Scientist: The target is an adenosine deaminase domain-containing protein from Bacilli: MFIMNQKRIKEEKINQLREGQTAFAETHELIRLIKRDILKYDLHVHCDETPSGCWFIPLHERISS

The starting binder is an antibody Fv: VH: EVQLVQSGAEVKKPGESLKISCKGSGYDFTIFFIGWVRQMPGKGLEWMGDILPKGSYITYSEKFKVQVTISADKSISTAYLQWSSLKASDTAMYYCARDGFDREKGTFIPFAYWGQGTLVTVSS VL: DIVMTQTPLSLSVTPGQPASISCRSSQSLLGKYGNNFLHWYLQKPGQSPQLLIYKASNRASGVPDRFSGSGSGTDFTLKISRVEAEDVGVYYCSQTLQLPYTFGQGTKVEIK

Modelled complex:
Amino acid sequence: MFIMNQKRIKEEKINQLREGQTAFAETHELIRLIKRDILKYDLHVHCDETPSGCWFIPLHERISS
Amino acid sequence: EVQLVQSGAEVKKPGESLKISCKGSGYDFTIFFIGWVRQMPGKGLEWMGDILPKGSYITYSEKFKVQVTISADKSISTAYLQWSSLKASDTAMYYCARDGFDREKGTFIPFAYWGQGTLVTVSS
Amino acid sequence: DIVMTQTPLSLSVTPGQPASISCRSSQSLLGKYGNNFLHWYLQKPGQSPQLLIYKASNRASGVPDRFSGSGSGTDFTLKISRVEAEDVGVYYCSQTLQLPYTFGQGTKVEIK
């Protein structure tokens, strides 16, 4: 069984958010890791829970609308 | 070193309110999940819910969602478990526990650190 | 809820002999990225639980190498290669794959 590196996967998602792009996480573990990092780094992100996972949507300073 | 120190034992009557505490030290309290686990006398362990204090992200076991309130005060590094009206069936040991983190694998280590427990006795 | 079933519920062991505890889950604990979200704890008499094994086979810091975990999917085993007097207590398995987190009913290990 290949065990994927959760740290790398999480870091890629966080980098997407820092760049203003949405990111999707589909496992309970990955969602909790991202939620923790959003708070740790003071990222402004909305979490949209769906049955298949969570969409993390960057909140800009309301200038991108 | 990581330490979780809980408030002392409580003897209460049905209908009374209660707030028990779990003070974390030796780490950044705000960015680690702290959970609450109940152990009824002579019984096993039950997860009640957890909190990530910085964002007040609170998750409850559905069984306990309407029975207790989980909260935290970041300024004193303390998490709380609270009842508005105790029942005799709330008599149990209550533990707080913090997730650990495996930096190499980038994953949580569930309930890696535990408080000493708070015995709550509810009787008339 | 994922039901966690331990066998045996009680185990009496002569010091120095091996012990084995089984944990079975009502659904697979194997996550999409290859980890099994199964963990083992020991609660010694009068003490808080302590983590022994996380993610099926990873020994927690400070846990002696006589403790080992194995298994995948729905069937998991905790082995103690040589039971010592300090190993008495109640052993619990638990899962963190999905909410609510759940524990097995416990296995009491005592010395003959």

Where do they meet?

Colleague: Mainly along the target helix from His28 to Lys40. H: and L: mark the binder's heavy and light chains, each numbered sequentially, and target residues have no prefix. All structures and binding outcomes here are computed, not measured.

Scientist: Do H:tyrosine 57 to isoleucine, H:phenylalanine 108 to arginine and L:glycine 34 to phenylalanine push affinity up or down?

Colleague: Down, the prediction says. At the start, H:Phe108 lies against Glu29, Arg32, Leu33 and Arg36, and H:Tyr57 against Lys35 and Leu39. The target's arginines may repel a third, but the variant has no reliable pose to confirm it.

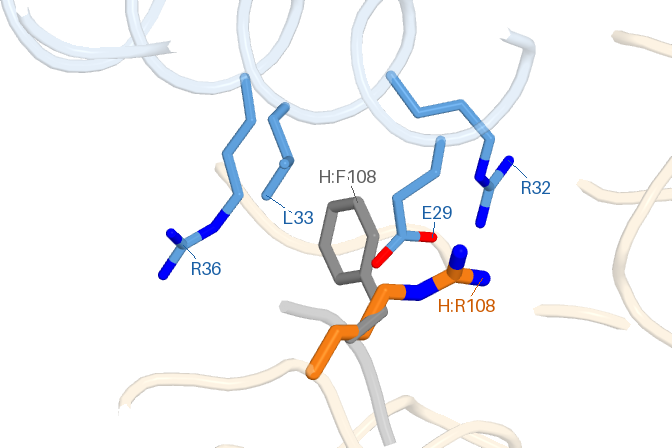
H:phenylalanine 108 to arginine is overlaid on the earlier pose near Arg32 and Arg36, with the old side chain gray, the new orange and target residues blue. Dashes in these pictures mark polar contacts in a single prediction; only those that persist from model to model count as bonds in the text.

Scientist: Is the binder worse after H:leucine 52 to aspartate, H:phenylalanine 101 to methionine and L:lysine 32 to histidine?

Colleague: Yes, it is predicted to bind worse. The original residues supply packing against Arg36, Leu39 and Leu33, plus a salt bridge to Glu26. Any of these could suffer, though the new arrangement is uncertain.

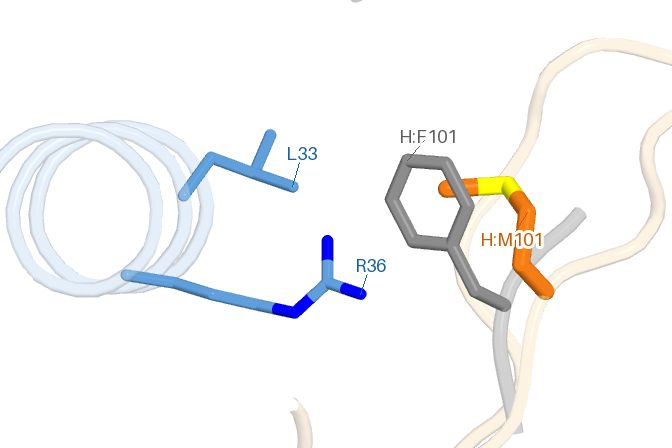
H:phenylalanine 101 to methionine is overlaid on the earlier pose beside Leu33 and Arg36.

Scientist: Would L:tyrosine 33 to phenylalanine leave binding unaffected?

Colleague: No, predicted binding drops. The tyrosine nestles among Met4, Gln6, Ile9 and Thr27. Only its hydroxyl is removed, which suggests that group suits this partly polar patch, but no dependable pose shows how.

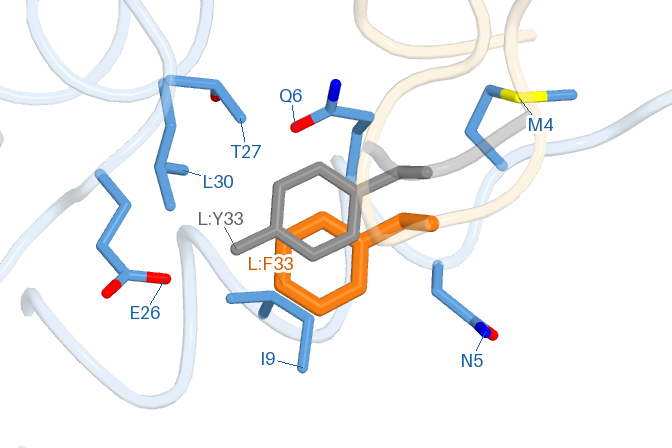
L:tyrosine 33 to phenylalanine is shown with Met4, Gln6, Ile9 and Thr27.

Scientist: Do H:lysine 54 to arginine, H:phenylalanine 108 to lysine and L:leucine 99 to glutamate improve or spoil binding?

Colleague: They are expected to spoil it. In the incumbent, H:Lys54 pairs with Asp42 and L:Leu99 rests on His28. The variant cannot be placed confidently, so repulsion between H:Lys108 and the target's arginines is only one possible cause.

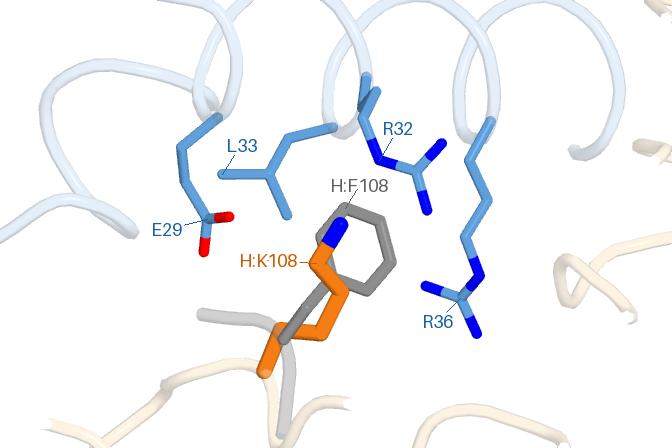
H:phenylalanine 108 to lysine is overlaid on the earlier pose near Arg32 and Arg36.

Scientist: What is expected from H:aspartate 50 to asparagine, H:phenylalanine 108 to tryptophan and L:leucine 97 to tyrosine?

Colleague: Predicted binding is impaired. Asparagine lacks the charge with which H:Asp50 holds Arg32, and the other swaps add bulk near the helix. With the pose unresolved, their effects cannot be separated.

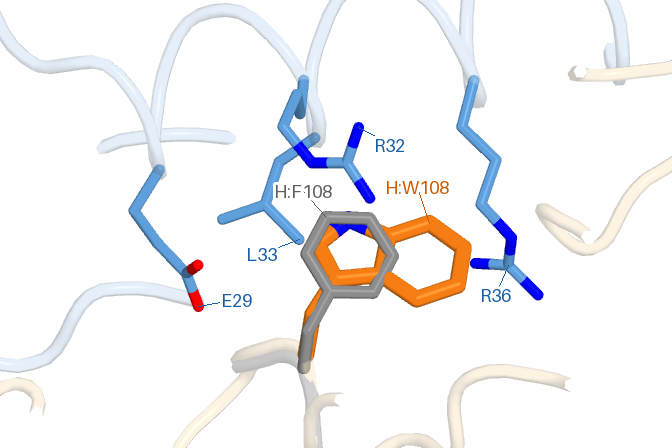
H:phenylalanine 108 to tryptophan is overlaid on the earlier pose beside Arg32 and Leu33.

Scientist: Which way does affinity move with H:phenylalanine 32 to aspartate, H:phenylalanine 33 to tyrosine and H:lysine 105 to glycine?

Colleague: Far up in the prediction, making this the incumbent. H:Asp32 forms a salt bridge with Arg36, where the ring merely packed. H:Tyr33 keeps the packing on Arg32 and adds a hydrogen bond to its backbone. H:Gly105 removes a positive charge near Lys7. Nearby heavy-chain packing grows, although L:Tyr33 loses its backbone bond to Met4. Better polar matching probably explains the gain, but no swap earns sole credit.

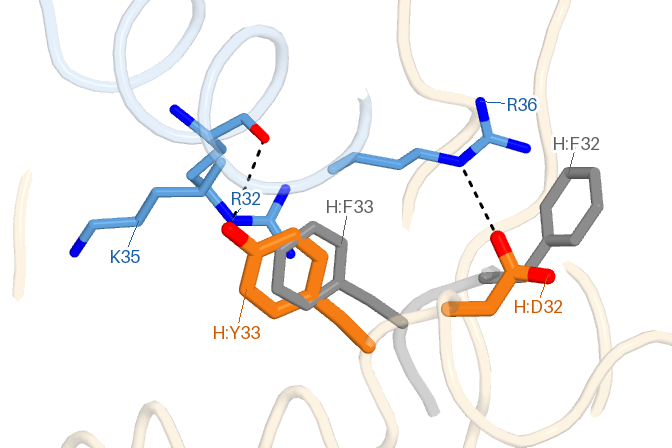
H:phenylalanine 33 to tyrosine and H:phenylalanine 32 to aspartate appear with Arg32, Lys35 and Arg36.

Scientist: Does L:threonine 96 to histidine make a worse binder than this incumbent?

Colleague: Yes, modelled binding is worse. Both residues only graze His28, so the contacts don't explain it.

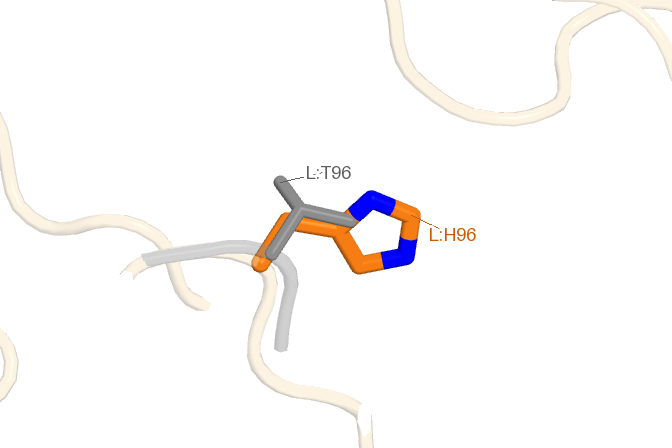
L:threonine 96 to histidine is shown with no target residue near enough to draw.

Scientist: Is binding unaffected by H:tyrosine 33 to isoleucine?

Colleague: No, it is predicted to fall sharply. Isoleucine hardly reaches Arg32, which also loses its salt bridge with H:Asp99 and hydrogen bond with L:Tyr101, while gaining a bond to H:Thr59. The ring seems to position that arginine for its other partners.

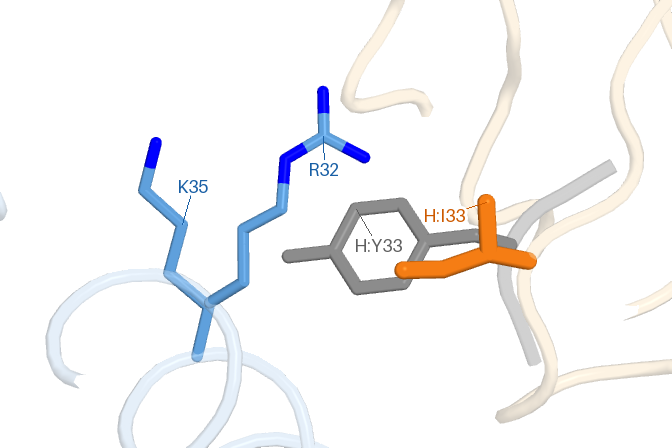
H:tyrosine 33 to isoleucine appears beside Arg32 and Lys35.

Scientist: Do H:isoleucine 31 to leucine, H:tyrosine 33 to asparagine and H:phenylalanine 101 to tyrosine help or harm binding?

Colleague: They harm predicted binding greatly. H:Asn33 largely loses Arg32, and the bridge from H:Lys54 to Asp42 disappears. New hydrogen bonds, from H:Tyr101 to Lys10 and from the H:Leu31 backbone to Arg36, apparently cannot compensate.

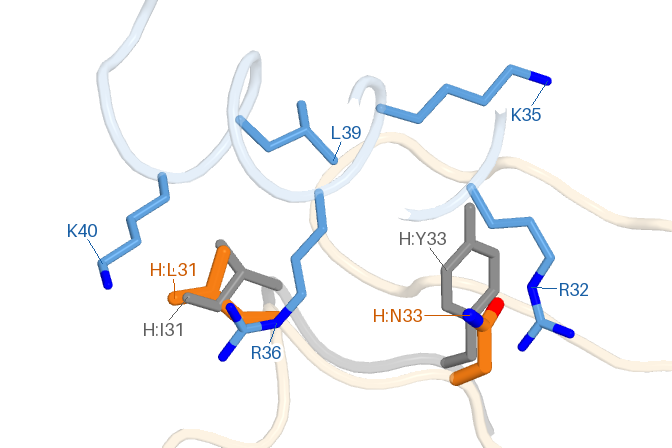
H:isoleucine 31 to leucine and H:tyrosine 33 to asparagine appear with Arg32, Arg36 and Lys40.

Scientist: Give me the outlook for H:threonine 107 to serine, H:phenylalanine 108 to tyrosine and L:glutamine 98 to leucine.

Colleague: Expected binding is severely impaired. Both heavy-chain positions hydrogen-bond to Glu29 in the incumbent, while L:Gln98 has no lasting target contact. The variant yields no trustworthy pose, leaving the cause open.

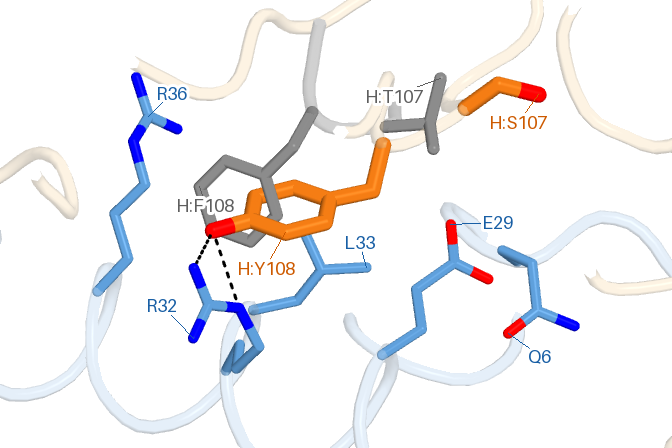
H:phenylalanine 108 to tyrosine and H:threonine 107 to serine appear with Glu29, Arg32 and Leu33.

Scientist: Do L:leucine 30 to valine, L:leucine 97 to glutamine and L:tyrosine 101 to glutamate raise or lower affinity?

Colleague: They lower computed affinity. The first two positions make little or no contact. L:Glu101 keeps a hydrogen bond to His28 but loses the ring's packing there and the bond to Arg32, so an acid near that arginine doesn't necessarily pair with it.

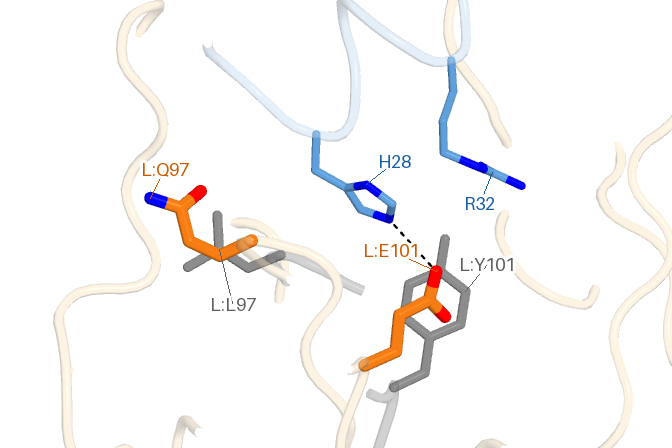
L:tyrosine 101 to glutamate and L:leucine 97 to glutamine appear with His28 and Arg32.

Scientist: Is the binder worse after L:threonine 96 to serine?

Colleague: Yes, by prediction. Contact with His28 stays marginal and offers no explanation. Since larger and smaller replacements both lose, threonine may support the loop's own shape.

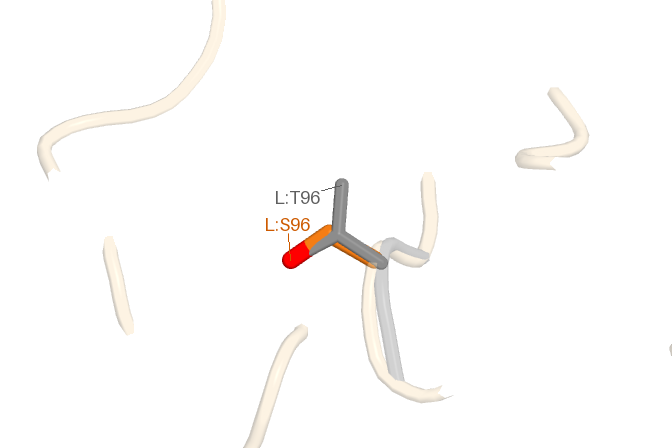
L:threonine 96 to serine is shown with no target residue within drawing range.

Scientist: Would H:phenylalanine 108 to glutamate leave binding unchanged?

Colleague: No, predicted binding rises, and this becomes the incumbent. Glutamate keeps the backbone bond to Glu29 and the packing on Glu29, Arg32 and Leu33, while adding a salt bridge to Arg32. The H:Gly106 backbone also gains a bond to Gln6. These gains apparently outweigh Glu29's nearby negative charge and some lost packing on Arg36.

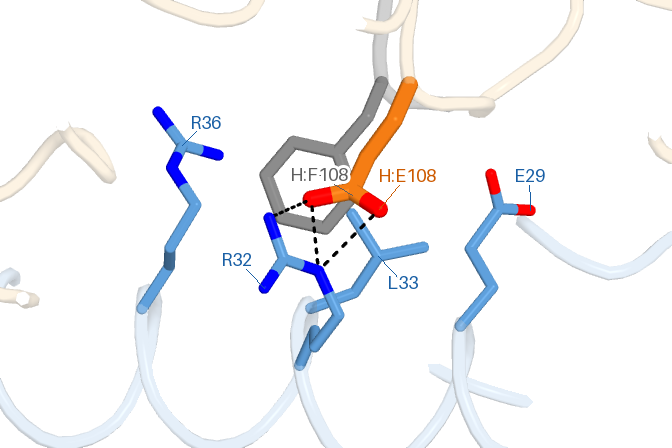
H:phenylalanine 108 to glutamate appears with Glu29, Arg32, Leu33 and Arg36.

Scientist: Does H:tyrosine 57 to valine improve or spoil binding?

Colleague: Seemingly neither in the prediction, so the incumbent stays. Valine gives up the ring's contacts with Lys35 and Leu39, perhaps cheaply because H:Leu52 also covers both.

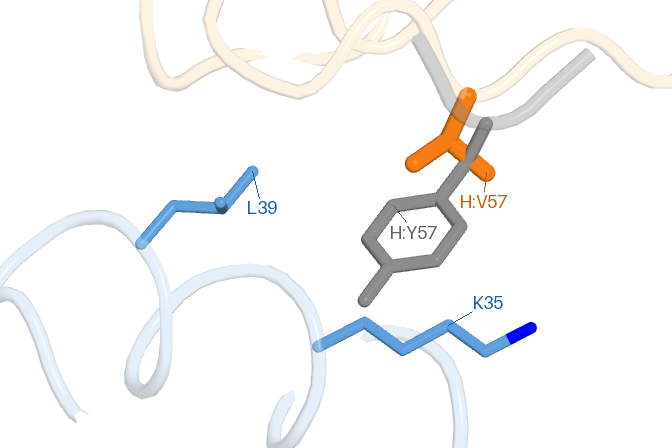
H:tyrosine 57 to valine appears beside Lys35 and Leu39.

Scientist: What should I expect from H:tyrosine 33 to serine, H:glycine 106 to aspartate and L:leucine 97 to threonine?

Colleague: Much weaker predicted binding. H:Ser33 hydrogen-bonds to Arg32 but loses the packing against it and Arg36. H:Asp106 trades the Gln6 bond for contact with Lys7, while L:Thr97 still just brushes His28. The bridge to Asp42 also goes. The missing ring is again a plausible contributor.

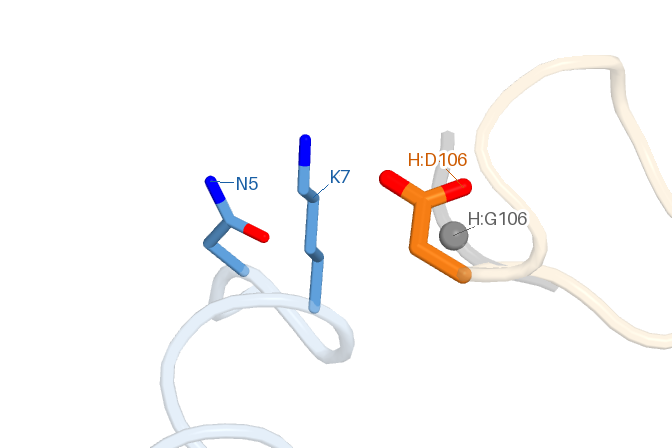
H:glycine 106 to aspartate appears with Asn5 and Lys7.

Scientist: Do H:leucine 52 to phenylalanine, H:threonine 107 to phenylalanine and L:tyrosine 101 to leucine send affinity up or down?

Colleague: Far down, as modelled. They enlarge a residue fitted against Lys35, Arg36 and Leu39, and replace hydrogen-bond partners of Glu29, His28 and Arg32 with nonpolar side chains. Crowding and lost bonds are possible, but the geometry is uncertain.

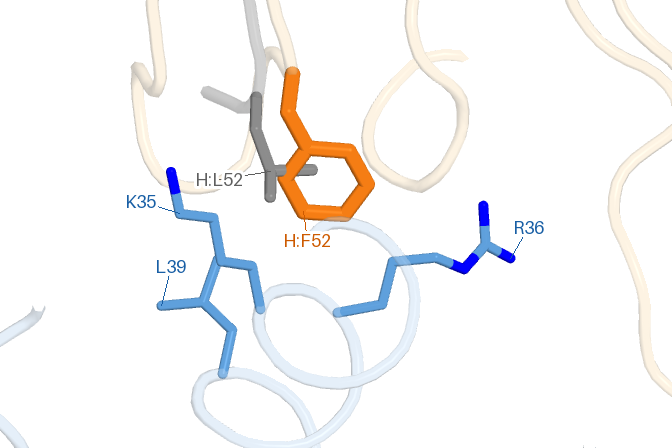
H:leucine 52 to phenylalanine appears with Lys35, Arg36 and Leu39.

Scientist: Which design is best overall?

Colleague: The one carrying H:Asp32, H:Tyr33, H:Gly105 and H:Glu108, with a confidently modelled interface and far better predicted binding than the start: VH: EVQLVQSGAEVKKPGESLKISCKGSGYDFTIDYIGWVRQMPGKGLEWMGDILPKGSYITYSEKFKVQVTISADKSISTAYLQWSSLKASDTAMYYCARDGFDREGGTEIPFAYWGQGTLVTVSS VL: DIVMTQTPLSLSVTPGQPASISCRSSQSLLGKYGNNFLHWYLQKPGQSPQLLIYKASNRASGVPDRFSGSGSGTDFTLKISRVEAEDVGVYYCSQTLQLPYTFGQGTKVEIK

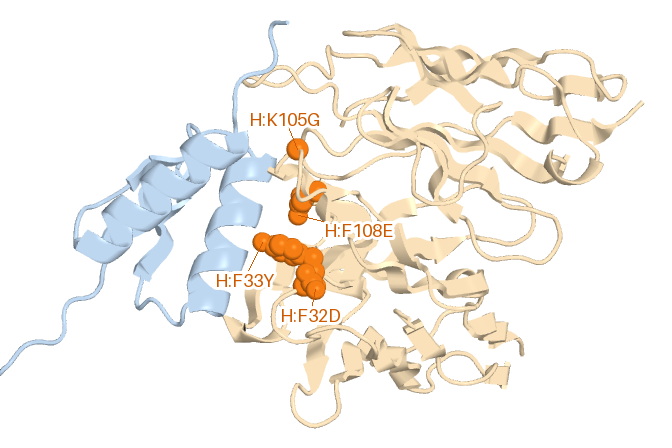
The whole final complex shows the target in pale blue, the binder in pale orange and side chains changed from the start as orange spheres.

Scientist: So what does this target want?

Colleague: The predictions favor acids placed to meet its arginines: H:Asp50, H:Asp99 and H:Glu108 around Arg32, and H:Asp32 at Arg36. They favor tyrosines too, with H:Tyr33 against Arg32, L:Tyr101 linking His28 and Arg32, and L:Tyr33 in the patch around Ile9. The best design also keeps hydrophobic H:Leu52 on the helix, polar H:Thr107 at Glu29 and positive H:Lys54 at Asp42, whereas H:Tyr57 tolerates valine.

They argue against removing the H:Tyr33 ring or the L:Tyr33 hydroxyl, and against replacing L:Thr96 despite its minimal contact. Positive or bulkier aromatic residues in place of H:Glu108 also look unpromising, though that evidence comes only from combined swaps.